The surface we are looking at is made of strands, the end of a helix and the loops beside them. It belongs to an archaeal DUF3860 domain-containing protein, and the binder covering it is an antibody Fv.

Here is the target: MGRRWNEERRRNHQQAEWIVAWLRDNGPASIRQIVTALNGAGREVKAHIIQRALLKSPFVAKAGETNLDGEIHSLWVFSAD

And here is the starting antibody: VH: QVQLVQSGAEVKKPGASVKVSCKASGYTFTAYYINWMRQAPGQGLEWMGWIYPRNGNTKYADKFQGRVTFTLDTSISTAYMELSRLRSDDTAVYYCARLINDEGNTFYWGQGTLVTVSS VL: DVVMTQSPLSLPVTLGQPASISCRSSQSVVDRDGNTYLHWYLQKPGQSPQLLIYKGSNRFSGVPDRFSGSGSGTDFTLKISRVEAEDVGVYYCMQSWDLTATFGQGTKLEIK

Modelled complex:
Amino acid sequence: MGRRWNEERRRNHQQAEWIVAWLRDNGPASIRQIVTALNGAGREVKAHIIQRALLKSPFVAKAGETNLDGEIHSLWVFSAD
Amino acid sequence: QVQLVQSGAEVKKPGASVKVSCKASGYTFTAYYINWMRQAPGQGLEWMGWIYPRNGNTKYADKFQGRVTFTLDTSISTAYMELSRLRSDDTAVYYCARLINDEGNTFYWGQGTLVTVSS
Amino acid sequence: DVVMTQSPLSLPVTLGQPASISCRSSQSVVDRDGNTYLHWYLQKPGQSPQLLIYKGSNRFSGVPDRFSGSGSGTDFTLKISRVEAEDVGVYYCMQSWDLTATFGQGTKLEIK
Repeated sequence: MGRRWNEERRRNHQQAEWIVAWLRDNGPASIRQIVTALNGAGREVKAHIIQRALLKSPFVAKAGETNLDGEIHSLWVFSAD
Repeated sequence: QVQLVQSGAEVKKPGASVKVSCKASGYTFTAYYINWMRQAPGQGLEWMGWIYPRNGNTKYADKFQGRVTFTLDTSISTAYMELSRLRSDDTAVYYCARLINDEGNTFYWGQGTLVTVSS
Repeated sequence: DVVMTQSPLSLPVTLGQPASISCRSSQSVVDRDGNTYLHWYLQKPGQSPQLLIYKGSNRFSGVPDRFSGSGSGTDFTLKISRVEAEDVGVYYCMQSWDLTATFGQGTKLEIK
């Protein structure tokens, strides 16, 4: 697990930081909205990575579901506590 | 300790507007949604919407869309609710509150502001 | 909008006896991961509402253990195992789905 494992851990941590910071500043939002925003800022992250980061983070919470263009998406919010 | 302190009672005529203030203390103002509710005399609670002080985003309940405006003055940790084109059935106690949007540690209500609309 | 329907609307109870309040939502307020977006408030006479139960079954800090919440999907119940005089007031369920809020009509609890 040498250098490659440490680099992967750092990348995952950086991506989680981008996701939580964006949601803190711009939420509430769905994962689709986060994908669009991060890709537009040159911080490309795939939806399943975002979902995993949100599920693991103690600083975000689900707020139910919302309808976007006829599709149901989980709604995410920043949770300061 | 967390406090939400609202402005005093108001008496208005039909057609006027009212602006209620909600001053927050004891916590990081920008970190929590501020919700507005009202309660007509002898009636239940009715949600009007929220504002998120970090970015100014708002959501208005459908019934109030077009008549209510939420604003902020973050320099004094204060939220405002303005309701326009008042009618007699807008007579109510108006509340600001931090409602649940997480694990239940954000429940604080202002003391309420009576707005009376009479001809 | 999610409509919340409470029953009963008036609940006279003898001191020391149990009480039960029902709340039904017009759609599920439980997501596919089991998170519950249903909460209970008590508004004592002349006061602002105070939280009793959040996310279906969690007692808020300082709420006595005689209060309990249960239910799932669209049907929820608040129970008081032994009613005390300070329990007088109006009880509201509230949903928080999609960062909206809708309250039930309220249940006025009174001591007989």

All structures and binding changes that follow are computational predictions, not experimental observations. Antibody residues carry H: or L: for the heavy or light chain, numbered sequentially along each, and target residues have no prefix. We compare each mutant with the reference, the best design so far, beginning with the starting antibody.

We begin in CDR-H1 with H:A31D, which is computed to be favorable. The alanine only grazes A80, whereas the aspartate forms a salt bridge with R24 and rests against F78. Pairing a negative charge with that arginine is the likely benefit. This mutant becomes the reference.

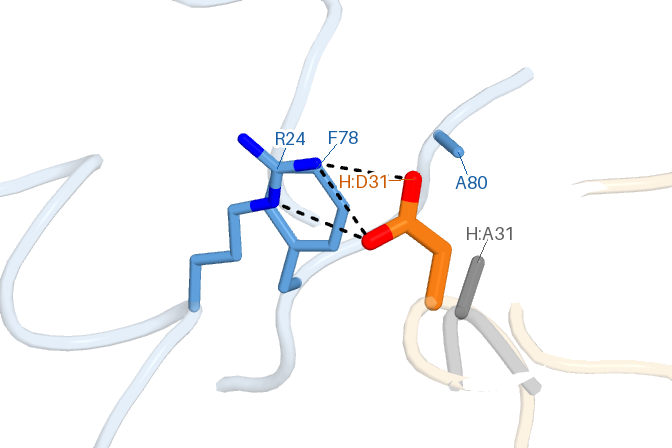
H:A31D is shown with R24, F78 and A80, with the old side chain in gray, the new one in orange and target residues in blue. Dashes in these pictures mark polar contacts in a single prediction; the text counts only contacts that most of the models share.

With H:N105H + L:Y37Q, predicted affinity decreases sharply. The histidine lies against D81, which the asparagine hardly reaches. But L:Y37 covers K62, A63 and G64 and hydrogen-bonds to the G64 backbone, and glutamine only skims that stretch. Losing a flat ring over the strand may outweigh the new contact, though we cannot separate the substitutions.

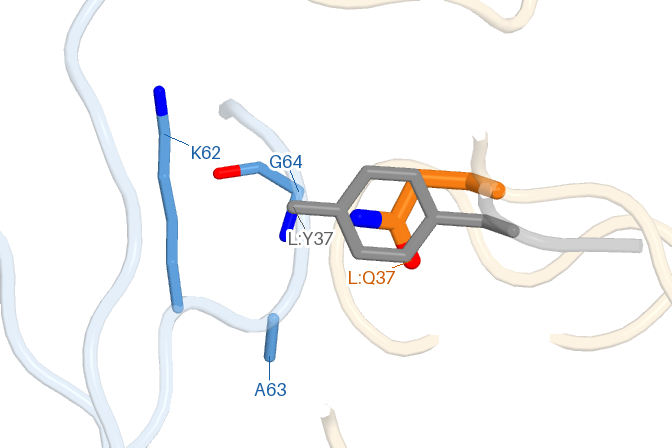
L:Y37Q is shown beside target residues K62, A63 and G64.

H:N55Q, in CDR-H2, ranks far lower. The asparagine hydrogen-bonds to the backbone at D25 and G27. Glutamine leans on N26 instead, and although H:Y52 gains contact with G27, H:N57 loses its bond there. One extra methylene apparently puts the amide out of register with the backbone.

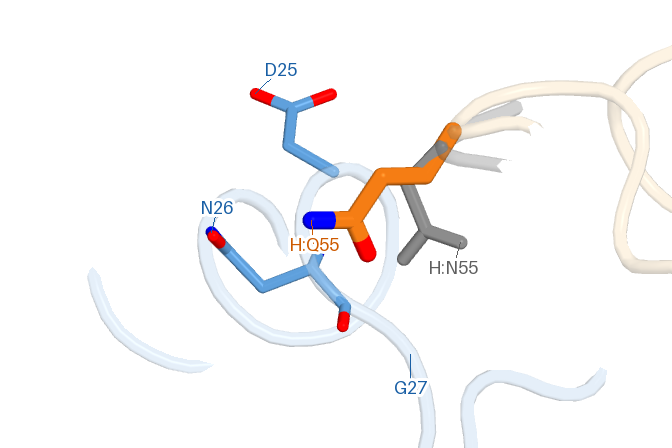
H:N55Q is shown with target residues D25, N26 and G27.

Over in CDR-L1, L:R32S gives a better predicted binder. The arginine's salt bridge with E65 goes, and serine only brushes K62 and E65. Meanwhile, L:D31 settles against K62 and L:Y37 gains a hydrogen bond to that lysine's backbone, so perhaps the smaller residue lets the loop sit more snugly. We carry it forward alongside H:A31D.

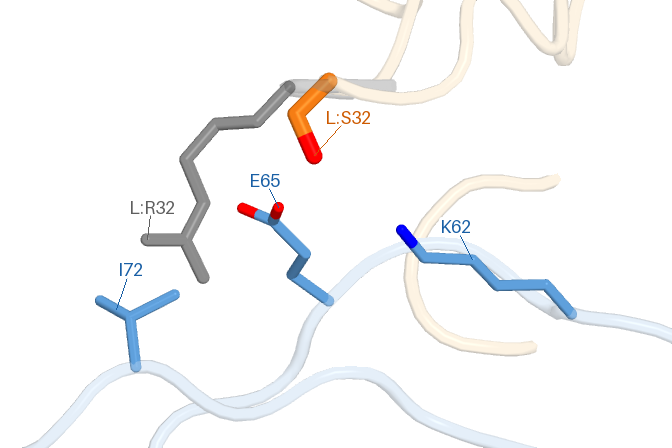
L:R32S appears with target residues K62, E65 and I72.

H:D31V is predicted to be very damaging. In this reference the aspartate lies against F78 and A80. Valine contacts R24 and F78, but offers no charge to complement the arginine. Further away, H:N55 and H:N57 lose their bonds to the G27 backbone and L:D98 loses its packing against E65, which suggests a wider shift in fit.

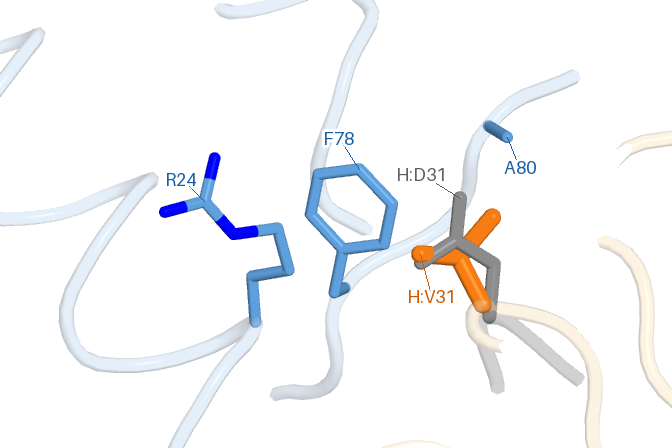
H:D31V appears with target residues R24, F78 and A80.

H:R54H + L:Y37L ranks far below the reference. H:R54 lies along R24 and D25 and forms a salt bridge with D25, while L:Y37 bonds to the backbone at K62 and G64. The mutant cannot be placed reliably on the target, so we have no new contacts to read. Chemically, histidine is shorter than arginine and mostly neutral, and leucine has no hydroxyl, so either could contribute.

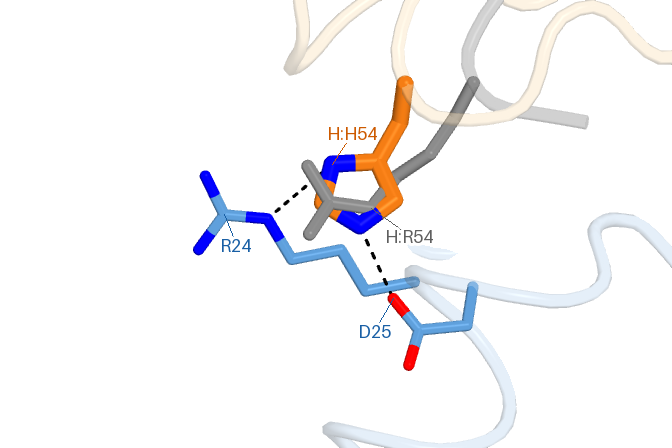
H:R54H is drawn next to target residues R24 and D25.

Now take H:Y32N + L:D98K, a much poorer predicted binder. In the reference, H:Y32 covers A80 and D81 and hydrogen-bonds to D81. L:D98 pairs backbone to backbone with A63, contacts E65 and bonds to T66. The mutant's pose is too uncertain to interpret, but shrinking the ring and reversing the charge plausibly disturb separate parts of the site.

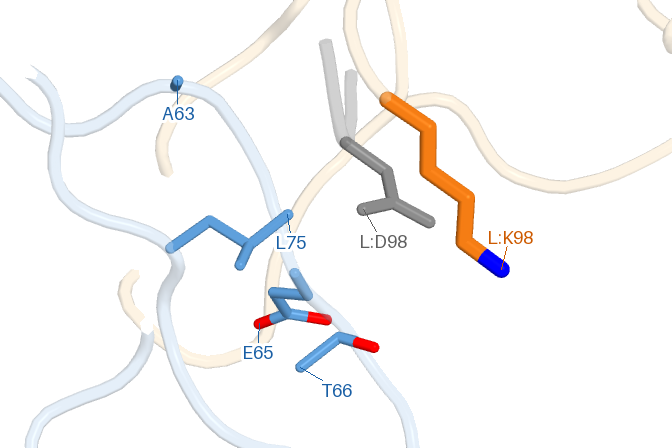
L:D98K is drawn with target residues A63, E65, T66 and L75.

H:Y52F is computed to be unfavorable. The tyrosine rests on R24 and hydrogen-bonds to its backbone, while phenylalanine makes only glancing contact with R24 and F78. A new bond from H:N57 to the N26 backbone does not make up for it. Since only a hydroxyl is removed, we can infer that it helps anchor this ring.

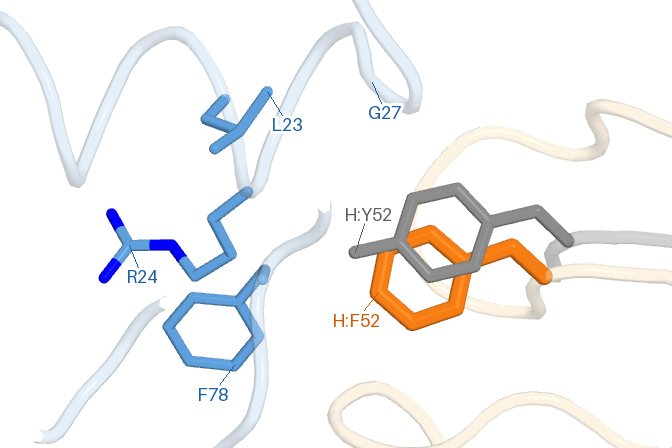
H:Y52F is shown among target residues L23, R24, G27 and F78.

For H:D102T + L:L99Q, predicted affinity decreases. The aspartate sits against A61, whereas threonine scarcely reaches A61, S79 or D81. The leucine fits against a nonpolar patch of P28, A63, L75 and V77, which glutamine merely grazes, and L:D98 loses its packing on E65. A polar amide probably suits that patch less well, although both substitutions may matter.

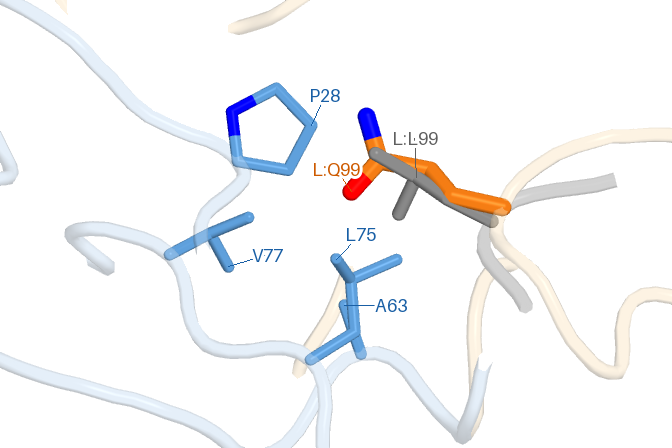
L:L99Q is shown with target residues P28, A63, L75 and V77.

H:R54K + L:S32M is computed to be strongly unfavorable, and no dependable complex emerges. Lysine keeps the positive charge but may not reproduce the way arginine meets D25. Methionine adds bulk where serine lightly touches K62 and E65. Without new contacts, we cannot say which matters more.

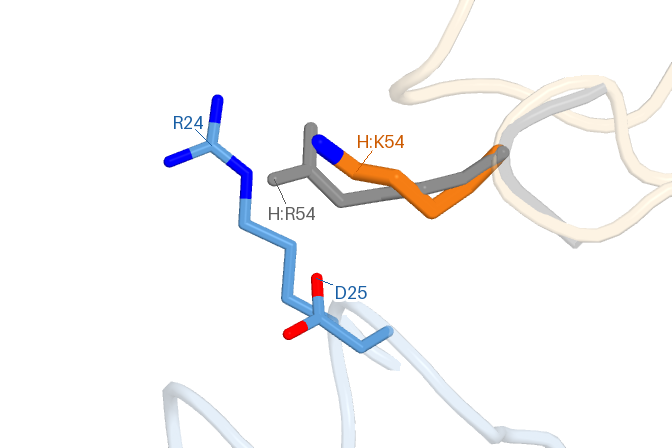
H:R54K appears beside target residues R24 and D25.

L:S32R + L:W97K ranks much lower. The returning arginine engages I72 and bonds to E65 through its own backbone. Lysine makes a salt bridge with E65, replacing a tryptophan that covers G64 and E65 and bonds to the E65 backbone. Elsewhere, H:N55 and H:N57 lose their bonds to G27, and L:D31 its packing on K62. The added polar contacts seem unable to repay those losses.

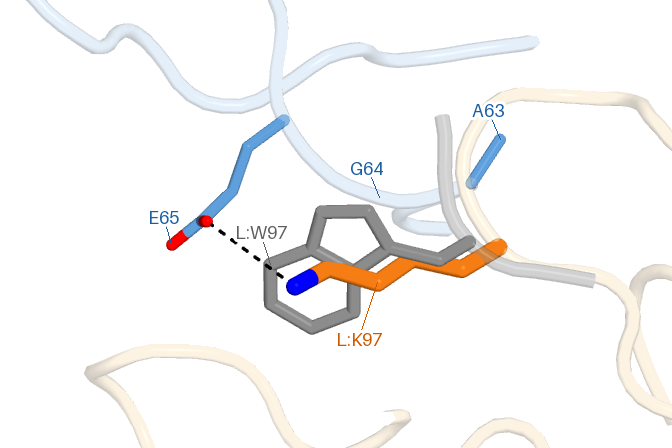
L:W97K appears with target residues A63, G64 and E65.

H:Y32L yields a poorer predicted binder. Leucine gives up the tyrosine's hydrogen bond to D81 and most of its contact with A80 and D81. H:N101 and H:N105 pick up packing on V77 and A63 respectively, while L:Y37 and L:D98 lose theirs on K62 and E65. This acidic end of the target seems to prefer the reach and hydroxyl of tyrosine.

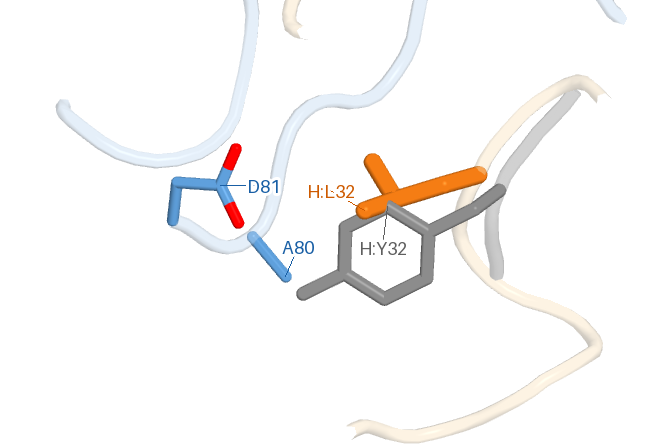
H:Y32L is drawn beside target residues A80 and D81.

With H:N57L + H:D102R, predicted affinity increases. Leucine only skims N26, G27 and P28, and the bonds from H:N57 and H:N55 to the G27 backbone disappear. Arginine trades the aspartate's contact with A61 for packing on P58 and hydrogen bonds to the backbone of P58 and V60, while its own backbone bonds to S79. Elsewhere, H:Y52 gains packing on G27 and H:N101 on V77, and L:D98 loses it on E65. The arginine's reach offers a plausible explanation, but the gain belongs to the pair, and both join the reference.

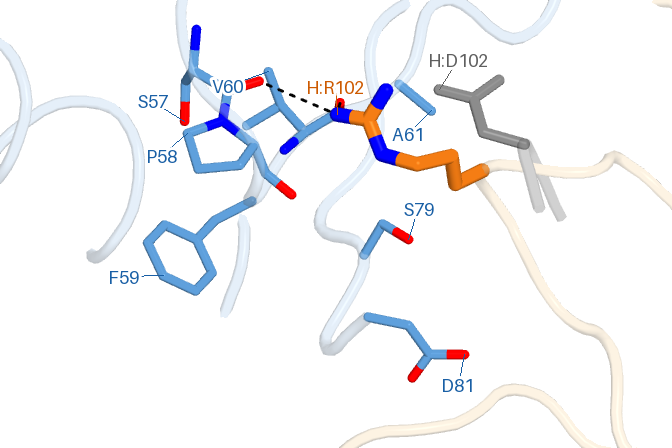
H:D102R is drawn with target residues S57 through A61, S79 and D81.

H:D31F + H:Y52D is predicted to be severely damaging. Both original residues engage R24, the aspartate through a salt bridge and the tyrosine through packing and a bond to its backbone. We have no trustworthy pose for the mutant, but it appears that an acid and an aromatic ring cannot simply trade places around this arginine.

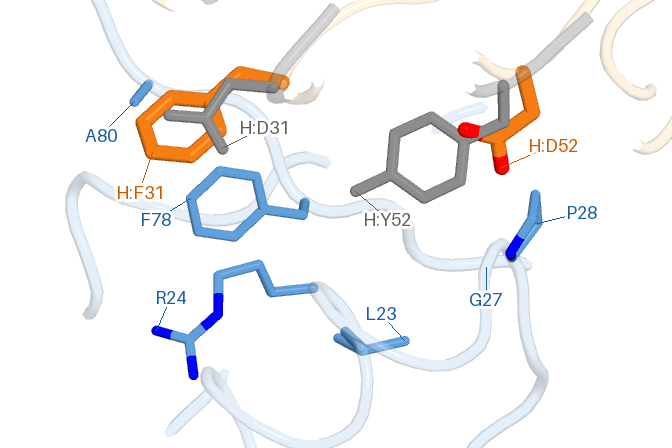
H:D31F + H:Y52D is shown with target residues L23, R24, G27, P28, F78 and A80.

L:D31Y + L:L99D is a far poorer predicted binder. In the reference, L:D31 forms a salt bridge with K62, despite lying near the like-charged E65, and L:L99 sits on P28, A63 and V77. The mutant's placement is unresolved, so we can only infer a cost from removing the charge pair, putting an acid on a nonpolar patch, or both.

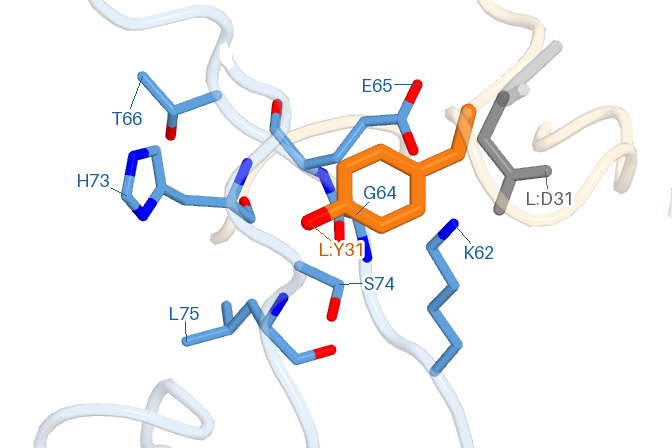
L:D31Y, overlaid on the reference's pose, is shown with target residues including K62, G64, E65 and T66.

That leaves H:A31D + H:N57L + H:D102R + L:R32S as the best design of the series. It ranks far higher than the start, and its interface is predicted with confidence.

Here is its sequence: VH: QVQLVQSGAEVKKPGASVKVSCKASGYTFTDYYINWMRQAPGQGLEWMGWIYPRNGLTKYADKFQGRVTFTLDTSISTAYMELSRLRSDDTAVYYCARLINREGNTFYWGQGTLVTVSS VL: DVVMTQSPLSLPVTLGQPASISCRSSQSVVDSDGNTYLHWYLQKPGQSPQLLIYKGSNRFSGVPDRFSGSGSGTDFTLKISRVEAEDVGVYYCMQSWDLTATFGQGTKLEIK

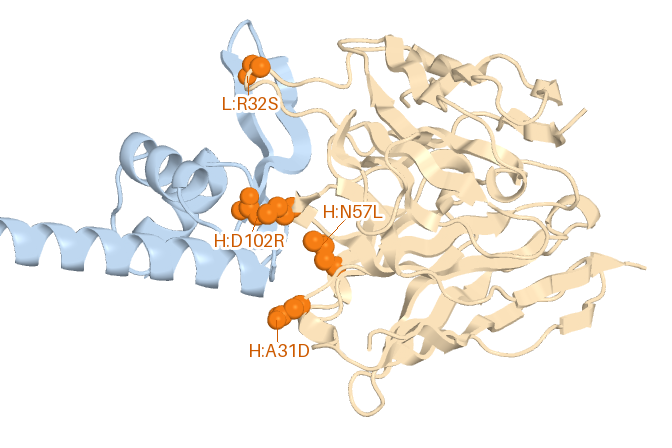
The whole final complex shows the target in pale blue and the binder in pale orange, with side chains that differ from the start as orange spheres.

So what does this target want? At the end of its helix, the predictions favor precisely placed polar groups: an acid at H:31 for R24, a tyrosine at H:52 and a short amide at H:55 for the backbone, and an arginine at H:54 for D25. They favor another tyrosine at H:32 over A80 and D81, and, together with leucine at H:57, a long hydrogen-bond donor at H:102 reaching P58 and V60.

Along the strand from K62 to E65, they favor aromatic rings at L:37 and L:97, aspartates at L:31 and L:98, and a small serine at L:32, with leucine at L:99 on the neighboring nonpolar patch. Apart from L:32, these light-chain preferences rest on paired substitutions, as does that at H:54, so they are less certain. The predictions argue against stripping hydroxyls from the bonded tyrosines, lengthening the amide at H:55, placing polar groups on the patch around P28 and V77, and pursuing a salt bridge with E65 at the expense of the surrounding fit.